Designing a nanobody against an HTH LytTR-type domain-containing protein

The target, from Emticicia: MRELFSEEKVSTADRISELLRDFSAEIKIQKVDLINESINWLSPIQQQQSGKSNFKNRFLVKTGNNILFKNIDEIAYFFAEDKIVYLVSVDAKQYIVDYRLEQLETLLNPHVFYRINRKFFIKIDAIQKVKQLSNNRLQLFLKPHFEQEIFISKDKVKEFKAWLDQ

The starting nanobody, or binder: QVQLVESGGGSVQAGGSLRLSCAASGSFLSIQNAGWYRQAPGKQRELVAAIDGDGFAKYADFVKGRFTISRDNAKNTVYLQMNSLKPEDTAVYYCKARVLLPGRPYYLKSYWGQGTQVTVSS

In silico complex, binder last:
């Protein structure tokens, strides 16, 4: 969240900050650190509830004649086109993956990734900016930038804003 | 500012072969993914094959091993080798390429070729 704001243009960062402030006060990192230190002796159930560790952490991809993996931090977003799903990395390379977007929803951490629509499944860090339209829909801009306009429909805006404020 | 030009279409007897080429020119950093599509008269355009930047490919079910998509990054060219052609393969074949354009952030944009006719007679 902080890196998204500090690396963007001032007007873009201001818009993102305004959107996040509408959802509630931001969580202080200091309190999170104290909670983690204070609950070292708490039950494993509380730790499991705060962070599931069964999500997929990397993807196997082909690069030329080699097989490599992409860590979650290298992923920007996935998109589907003509029954093919592509992984888009933060350096803008694209890889065909053998997953449907619906499968990815069950494999990836829902606090980090969000299903925009039938076409897009994105990581929060890939959001460059969000623009509020006059009809209360949101327009989403990704990095790397995608040629098609990406909208959050009016009926999904509340859910999306709650996801951003987690 | 990016142009795709297909070539290699034509007429061939059933069982024959053709090799389609799609050359990309203009101002771009790289081709990130590409594909071949076809459209027969009165039918919807359909994907034939797709290839990513590292050469990994997927094919439509009707291809059944008869076609091979490939790319030459040095020439910015994408190929479709079509073997064992059937009359039902008759269509206009289109190349599509998604290229990386410079910018902050990087920009991905798709371009289409003009199409090349493939005719397979029985």
């Amino acid at each position: 969240m902080r890196e998204l704001f500090s690396e963007e243009k001032v007007s873009t960062a201001d818009r993102i900050s305004e959107l996040l402030r509408d959802f509630s006060a931001e969580i202080k990192i200091q309190k999170v650190d104290l909670i983690n230190e204070s609950i070292n002796w708490l039950s494993p159930i509380q730790q499991q509830q705060s962070g599931k560790s069964n999500f997929k952490n990397r993807f196997l991809v082909k690069t030329g004649n080699n097989i490599l993996f992409k860590n979650i931090d290298e992923i920007a977003y996935f998109f589907a086109e003509d029954k093919i799903v592509y992984l888009v990395s933060v350096d803008a390379k694209q890889y065909i993956v053998d997953y449907r977007l619906e499968q990815l929803e069950t494999l990836l951490n829902p606090h980090v990734f969000y299903r925009i629509n039938r076409k897009f499944f994105i990581k929060i860090d890939a959001i460059q900016k969000v623009k509020q339209l006059s009809n209360n829909r949101l327009q989403l801009f990704l990095k790397p930038h995608f040629e098609q306009e990406i909208f959050i429909s009016k009926d999904k805006v509340k859910e999306f804003k709650a996801w951003l404020d987690q | 500012q990016v142009q795709l030009v297909e070539s290699g279409g034509g007429s061939v007897q059933a069982g024959g072969s053709l090799r389609l080429s799609c050359a990309a020119s203009g101002s771009f950093l790289s081709i990130q993914n590409a594909g071949w599509y076809r459209q027969a008269p009165g039918k919807q355009r359909e994907l034939v094959a797709a290839i990513d930047g590292d050469g990994f490919a997927k094919y439509a079910d009707f291809v059944k091993g008869r076609f091979t998509i490939s790319r030459d990054n040095a020439k910015n060219t994408v190929y479709l080798q079509m073997n064992s052609l059937k009359p039902e393969d008759t269509a206009v074949y289109y190349c599509k390429a998604r290229v990386l354009l410079p910018g902050r952030p990087y920009y991905l944009k798709s371009y289409w070729g003009q199409g090349t006719q493939v005719t397979v007679s029985s």

The site spans target strands carrying Phe79, Tyr86, Val88, Ala92 and Gln94 to Ile96, along with loops holding Gly64, Asp98 and Lys143 to Glu147. Both chains are numbered sequentially, without an antibody numbering scheme. All structures and outcomes here are computed, not measured. Each design makes its swaps in the best binder so far and is compared with it.

1. Problem: Does swapping alanine 50 to leucine and tyrosine 106 to histidine enhance predicted affinity? Solution: No, it is diminished, and the starting design stays. Leu50 in CDR2 settles against target Ile84, but His106 in CDR3 loses tyrosine's contact with target Ala92 and its backbone hydrogen bond to His145. That loss may outweigh the gain.

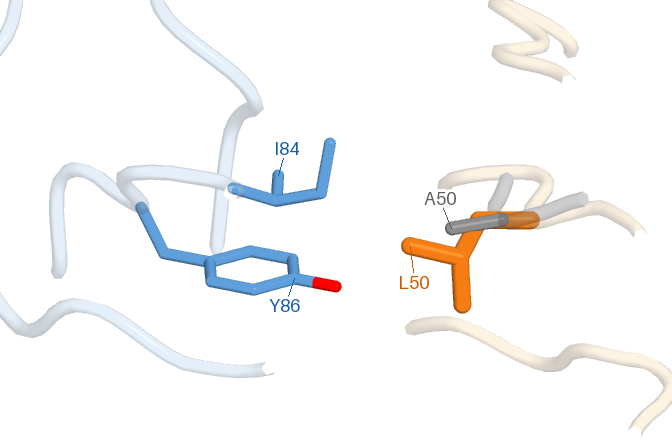
Alanine 50 to leucine near target Ile84 and Tyr86, with the old side chain gray, the new one orange and target residues blue. Only one of the repeated predictions is pictured each time, with dashes for its possible hydrogen bonds; the text counts only contacts that most of the models share.

2. Problem: Would arginine 98 to methionine with leucine 108 to lysine hurt binding? Solution: Yes, predicted binding suffers badly, and both swaps are dropped. No reliable bound arrangement emerges, so new contacts cannot be read. Neutral methionine cannot replace this CDR3 arginine's salt bridges to target Glu81 and Glu147, which may contribute.

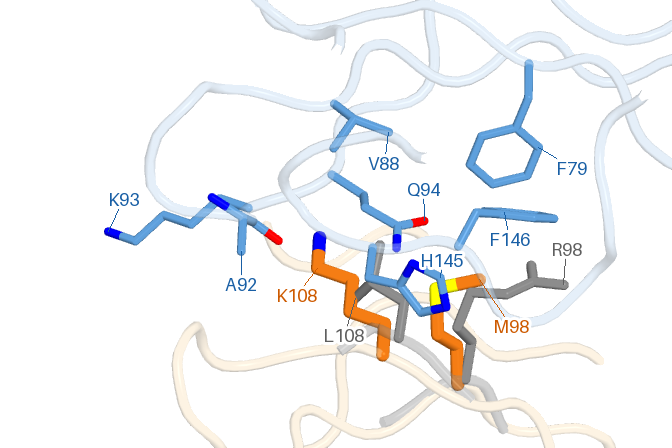
Leucine 108 to lysine and arginine 98 to methionine, overlaid on the earlier pose near target Phe79, Ala92 and Phe146.

3. Problem: What happens with tyrosine 106 to leucine and leucine 108 to phenylalanine? Solution: Predicted binding goes up, and both swaps carry forward. Leu106 preserves tyrosine's contacts. Leu108 offered backbone hydrogen bonds to target His145 and Glu147; Phe108 keeps the former and lays its ring against Val88, Ala92, Gln94 and Pro144. Covering this largely nonpolar patch plausibly helps, though the swaps are not tested separately.

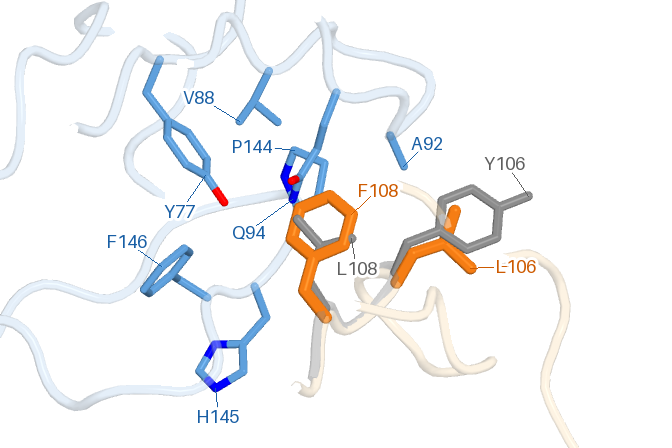
Leucine 108 to phenylalanine and tyrosine 106 to leucine near target Val88, Ala92 and Pro144.

4. Problem: Do lysine 58 to serine and serine 110 to glycine enhance predicted affinity? Solution: No, it falls, so design 3 stays. Short, neutral Ser58 in CDR2 gives up the salt bridge to target Asp98 and only grazes Ile96. Gly110 in CDR3 keeps a backbone hydrogen bond to target Glu147 but lacks serine's hydroxyl for the side-chain bond.

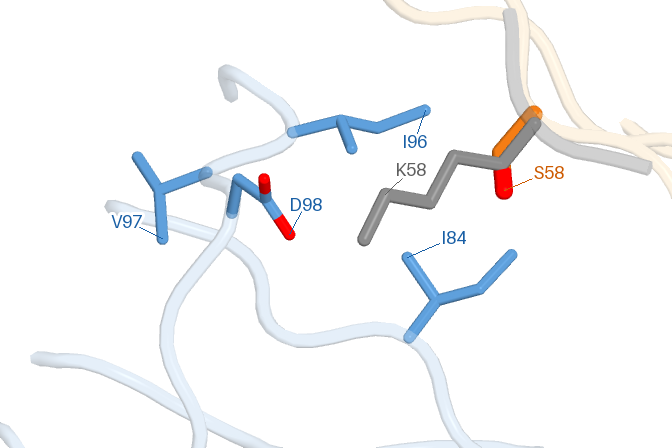
Lysine 58 to serine near target Ile84, Ile96 and Asp98.

5. Problem: Do aspartate 52 to glutamate and arginine 98 to phenylalanine hurt binding? Solution: Yes, it is predicted to suffer, and neither is kept. The longer Glu52 in CDR2 loses the hydrogen bond to target Ile96's backbone. Phe98 still touches target Phe79 and Phe146 but forms no salt bridges, suggesting that bulk cannot replace charge here.

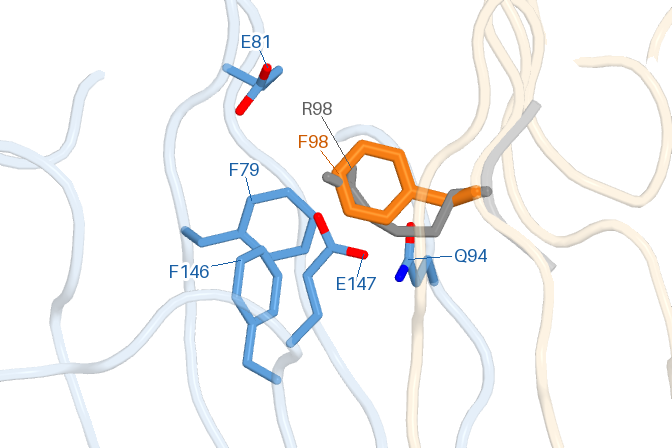
Arginine 98 to phenylalanine near target Phe79, Glu81, Phe146 and Glu147.

6. Problem: What follows from asparagine 33 to histidine and isoleucine 51 to arginine? Solution: Predicted binding stays about level, so design 3 remains. In CDR1, His33 hydrogen-bonds to target Tyr86 instead of Gln94, which binder Arg98 picks up, perhaps an even trade. Position 51 in CDR2 only brushes target Ile96 either way.

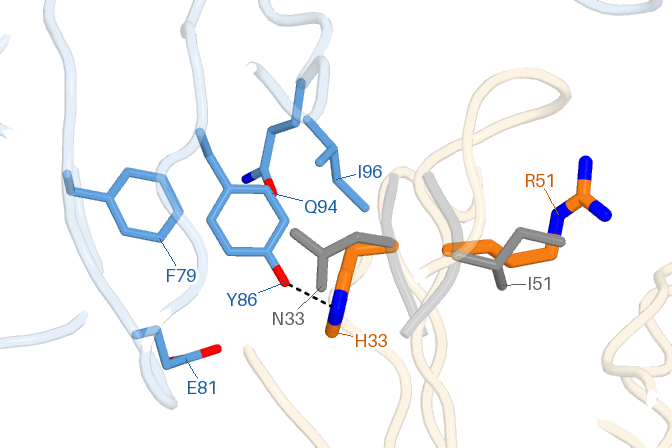
Asparagine 33 to histidine and isoleucine 51 to arginine near target Tyr86, Gln94 and Ile96.

7. Problem: Do isoleucine 51 to phenylalanine and phenylalanine 108 to arginine enhance predicted affinity? Solution: No, it drops sharply, and both are discarded. The complex is too uncertain to interpret. A charge may suit the patch under Phe108 poorly, echoing lysine in design 2, but Phe51 could share the blame.

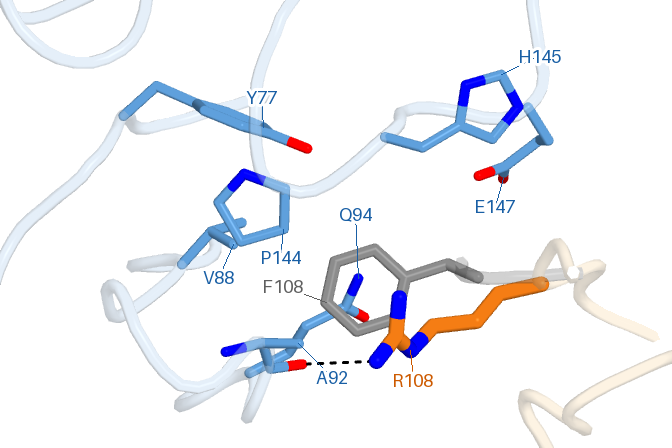
Phenylalanine 108 to arginine near target Val88, Ala92 and Pro144.

8. Problem: Before ordering phenylalanine 56 to alanine with lysine 109 to tyrosine, should you expect weaker binding? Solution: No, the pair is predicted to help and carries forward. Ala56 in CDR2 retains only a glancing touch of target Ile96, while position 109 in CDR3 skims target Glu147 before and after. The contacts do not explain the gain.

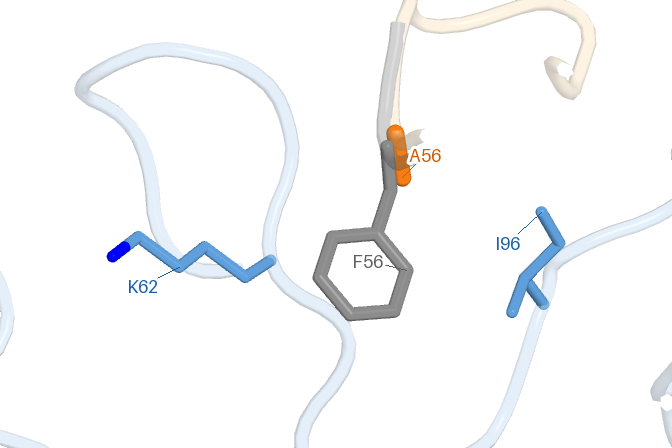
Phenylalanine 56 to alanine near target Lys62 and Ile96.

9. Problem: What happens with phenylalanine 108 to glycine and serine 110 to glutamine? Solution: Predicted binding falls steeply, leaving design 8 ahead. Gly108 vacates the nonpolar patch and loses the backbone bond to target His145, while Gln110 loses serine's hydrogen bonds to Glu147. Binder Arg98 also releases target Glu81, suggesting wider loosening of CDR3.

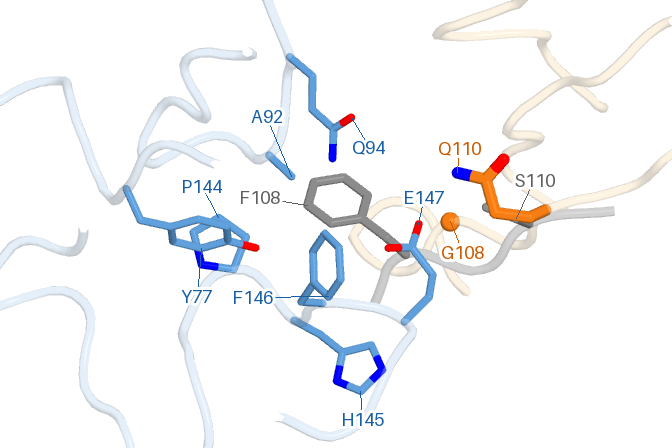
Phenylalanine 108 to glycine and serine 110 to glutamine near target Pro144, His145 and Glu147.

10. Problem: Do arginine 98 to methionine and phenylalanine 108 to serine enhance predicted affinity? Solution: No, it is diminished, and design 8 stays. Met98 rests against target Gln94 in place of arginine's salt bridges, and small, polar Ser108 leaves the ring's patch almost untouched. Either loss could account for the decline.

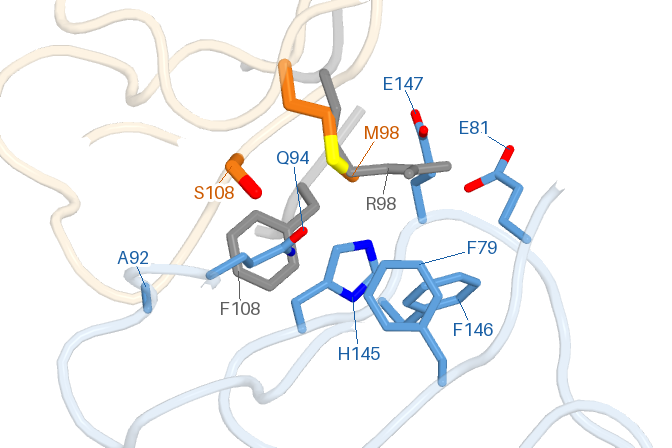
Phenylalanine 108 to serine and arginine 98 to methionine near target Glu81, Ala92 and Glu147.

11. Problem: Would aspartate 52 to glutamate with phenylalanine 108 to leucine hurt binding? Solution: Yes, severely in the prediction, so neither is kept. Glu52 holds the bond to target Ile96's backbone this time, though with less surface contact. Leu108 reaches target Pro144 but misses Val88, Ala92 and Gln94, suggesting that being hydrophobic is not enough.

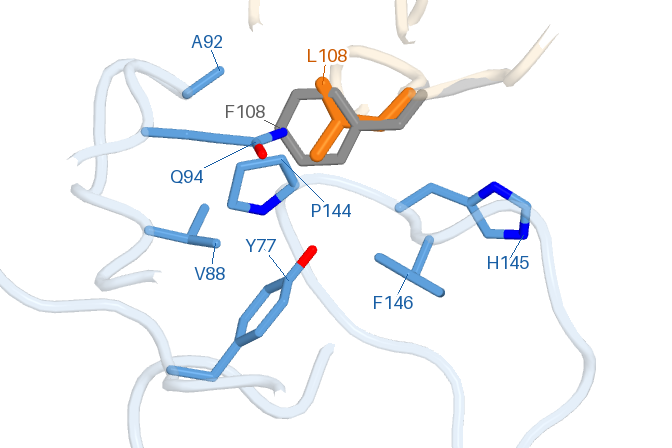
Phenylalanine 108 to leucine near target Val88, Ala92, Gln94 and Pro144.

12. Problem: What comes of aspartate 54 to glycine and leucine 100 to threonine? Solution: Predicted binding rises, and both swaps carry forward. In CDR2, Gly54 trades contact with target Thr63 for a backbone hydrogen bond to Gly64, while binder Ala56 meets target Lys62. Thr100 in CDR3 largely lets go of target Ala92. Glycine's flexibility may help CDR2 settle, but neither swap is isolated.

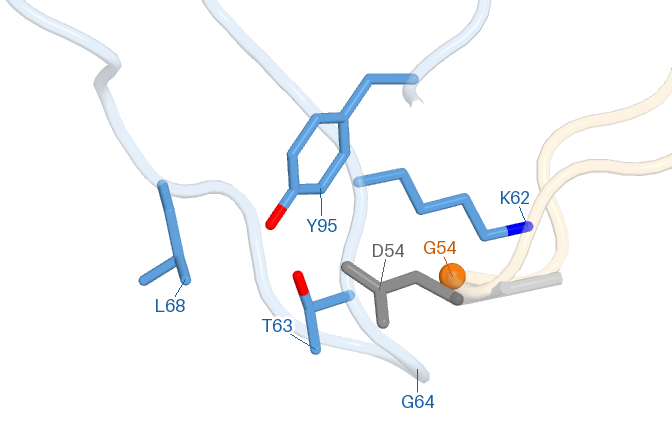
Aspartate 54 to glycine near target Lys62, Thr63 and Gly64.

13. Problem: Do serine 30 to aspartate and phenylalanine 108 to tryptophan enhance predicted affinity? Solution: No, it declines, so design 12 stays. Asp30 in CDR1 gains a salt bridge to target Lys93. Trp108 extends to target Tyr77 and hydrogen-bonds to Ala92's backbone, but loses the His145 backbone bond. Binder Gln32, Arg98 and Leu106 also shed contacts, so the larger ring may displace its neighbours.

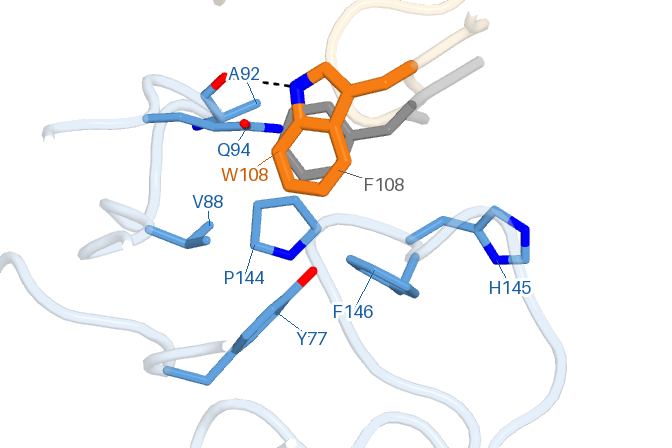
Phenylalanine 108 to tryptophan near target Tyr77, Ala92 and His145.

14. Problem: Do glycine 55 to threonine and serine 110 to asparagine hurt binding? Solution: No, the predicted effect is essentially neutral, and design 12 remains. Thr55 in CDR2 gains a hydrogen bond to target Gly64's backbone, while Asn110 still touches target Glu147 but loses serine's hydrogen bond. The changes may cancel.

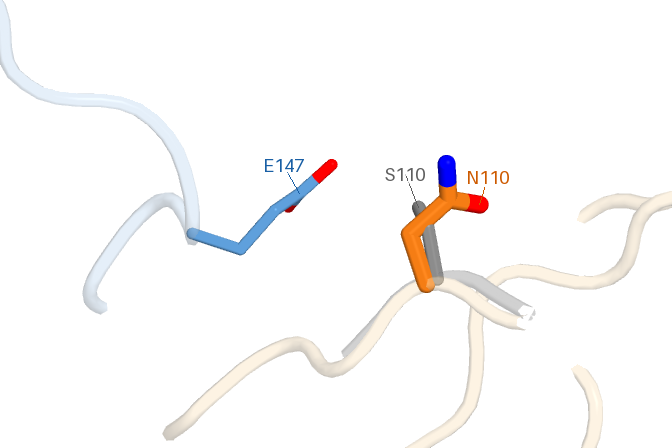
Serine 110 to asparagine beside target Glu147.

15. Problem: What happens with aspartate 52 to tyrosine and lysine 58 to threonine? Solution: Predicted binding drops heavily, and both are discarded. Tyr52 and Thr58 still lie against the target, but the backbone bond to its Ile96 and the salt bridge to its Asp98 vanish. Surface contact alone seems insufficient here.

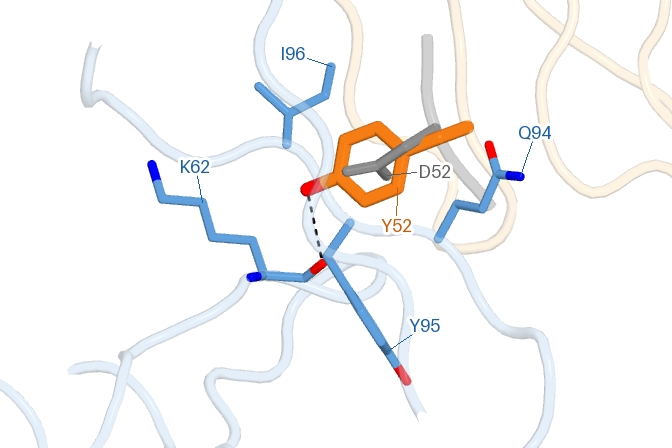
Aspartate 52 to tyrosine near target Tyr95 and Ile96.

16. Problem: Do isoleucine 51 to valine and lysine 58 to arginine enhance predicted affinity? Solution: No, it is comparable, and design 12 stays. Val51 remains peripheral. Arg58, long and positive like lysine, preserves the contacts with target Ile84 and Ile96 and the salt bridge to Asp98.

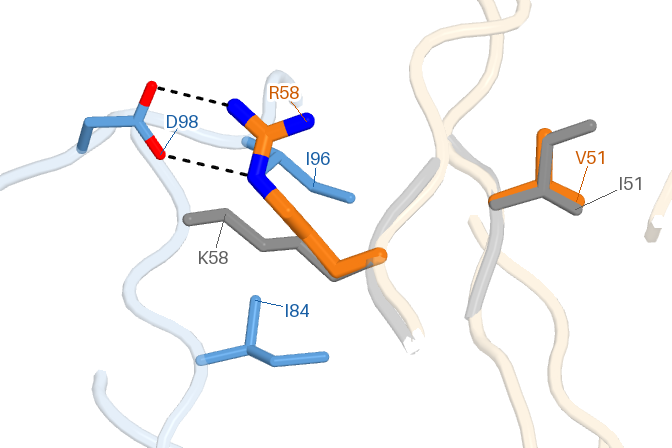
Lysine 58 to arginine and isoleucine 51 to valine near target Ile84, Ile96 and Asp98.

Design 12 is the best overall, with a confidently modelled interface and far better predicted binding than the start. It carries Gly54, Ala56, Thr100, Leu106, Phe108 and Tyr109.

Its sequence: QVQLVESGGGSVQAGGSLRLSCAASGSFLSIQNAGWYRQAPGKQRELVAAIDGGGAAKYADFVKGRFTISRDNAKNTVYLQMNSLKPEDTAVYYCKARVTLPGRPLYFYSYWGQGTQVTVSS

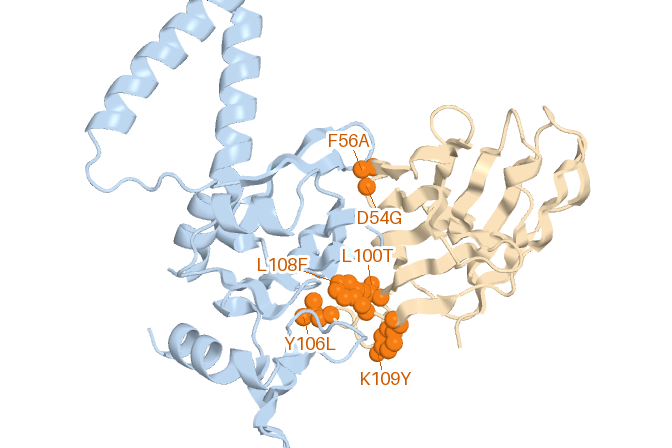
The final complex, with the target pale blue, the binder pale orange and changed side chains as orange spheres.

What does this target want? The predictions favor phenylalanine at binder position 108, covering target Val88, Ala92, Gln94 and Pro144, with the backbones of Phe108 and Leu106 bonded to target His145. They favor positive side chains facing the target's acids: arginine at 98 for Glu81 and Glu147, and lysine or arginine at 58 for Asp98. Binder Asp52 suits target Ile96's backbone, and small residues fit at 54 and 56. Binder Asn33 and Ser110 add hydrogen bonds that appear tradeable, while framework Tyr37 and Leu47, never varied, meet target Asp82.

Designs fare worse with charged, smaller or larger residues at 108, neutral ones at 58 or 98, or bulkier ones at 52. Because every swap comes paired, these preferences remain inferences.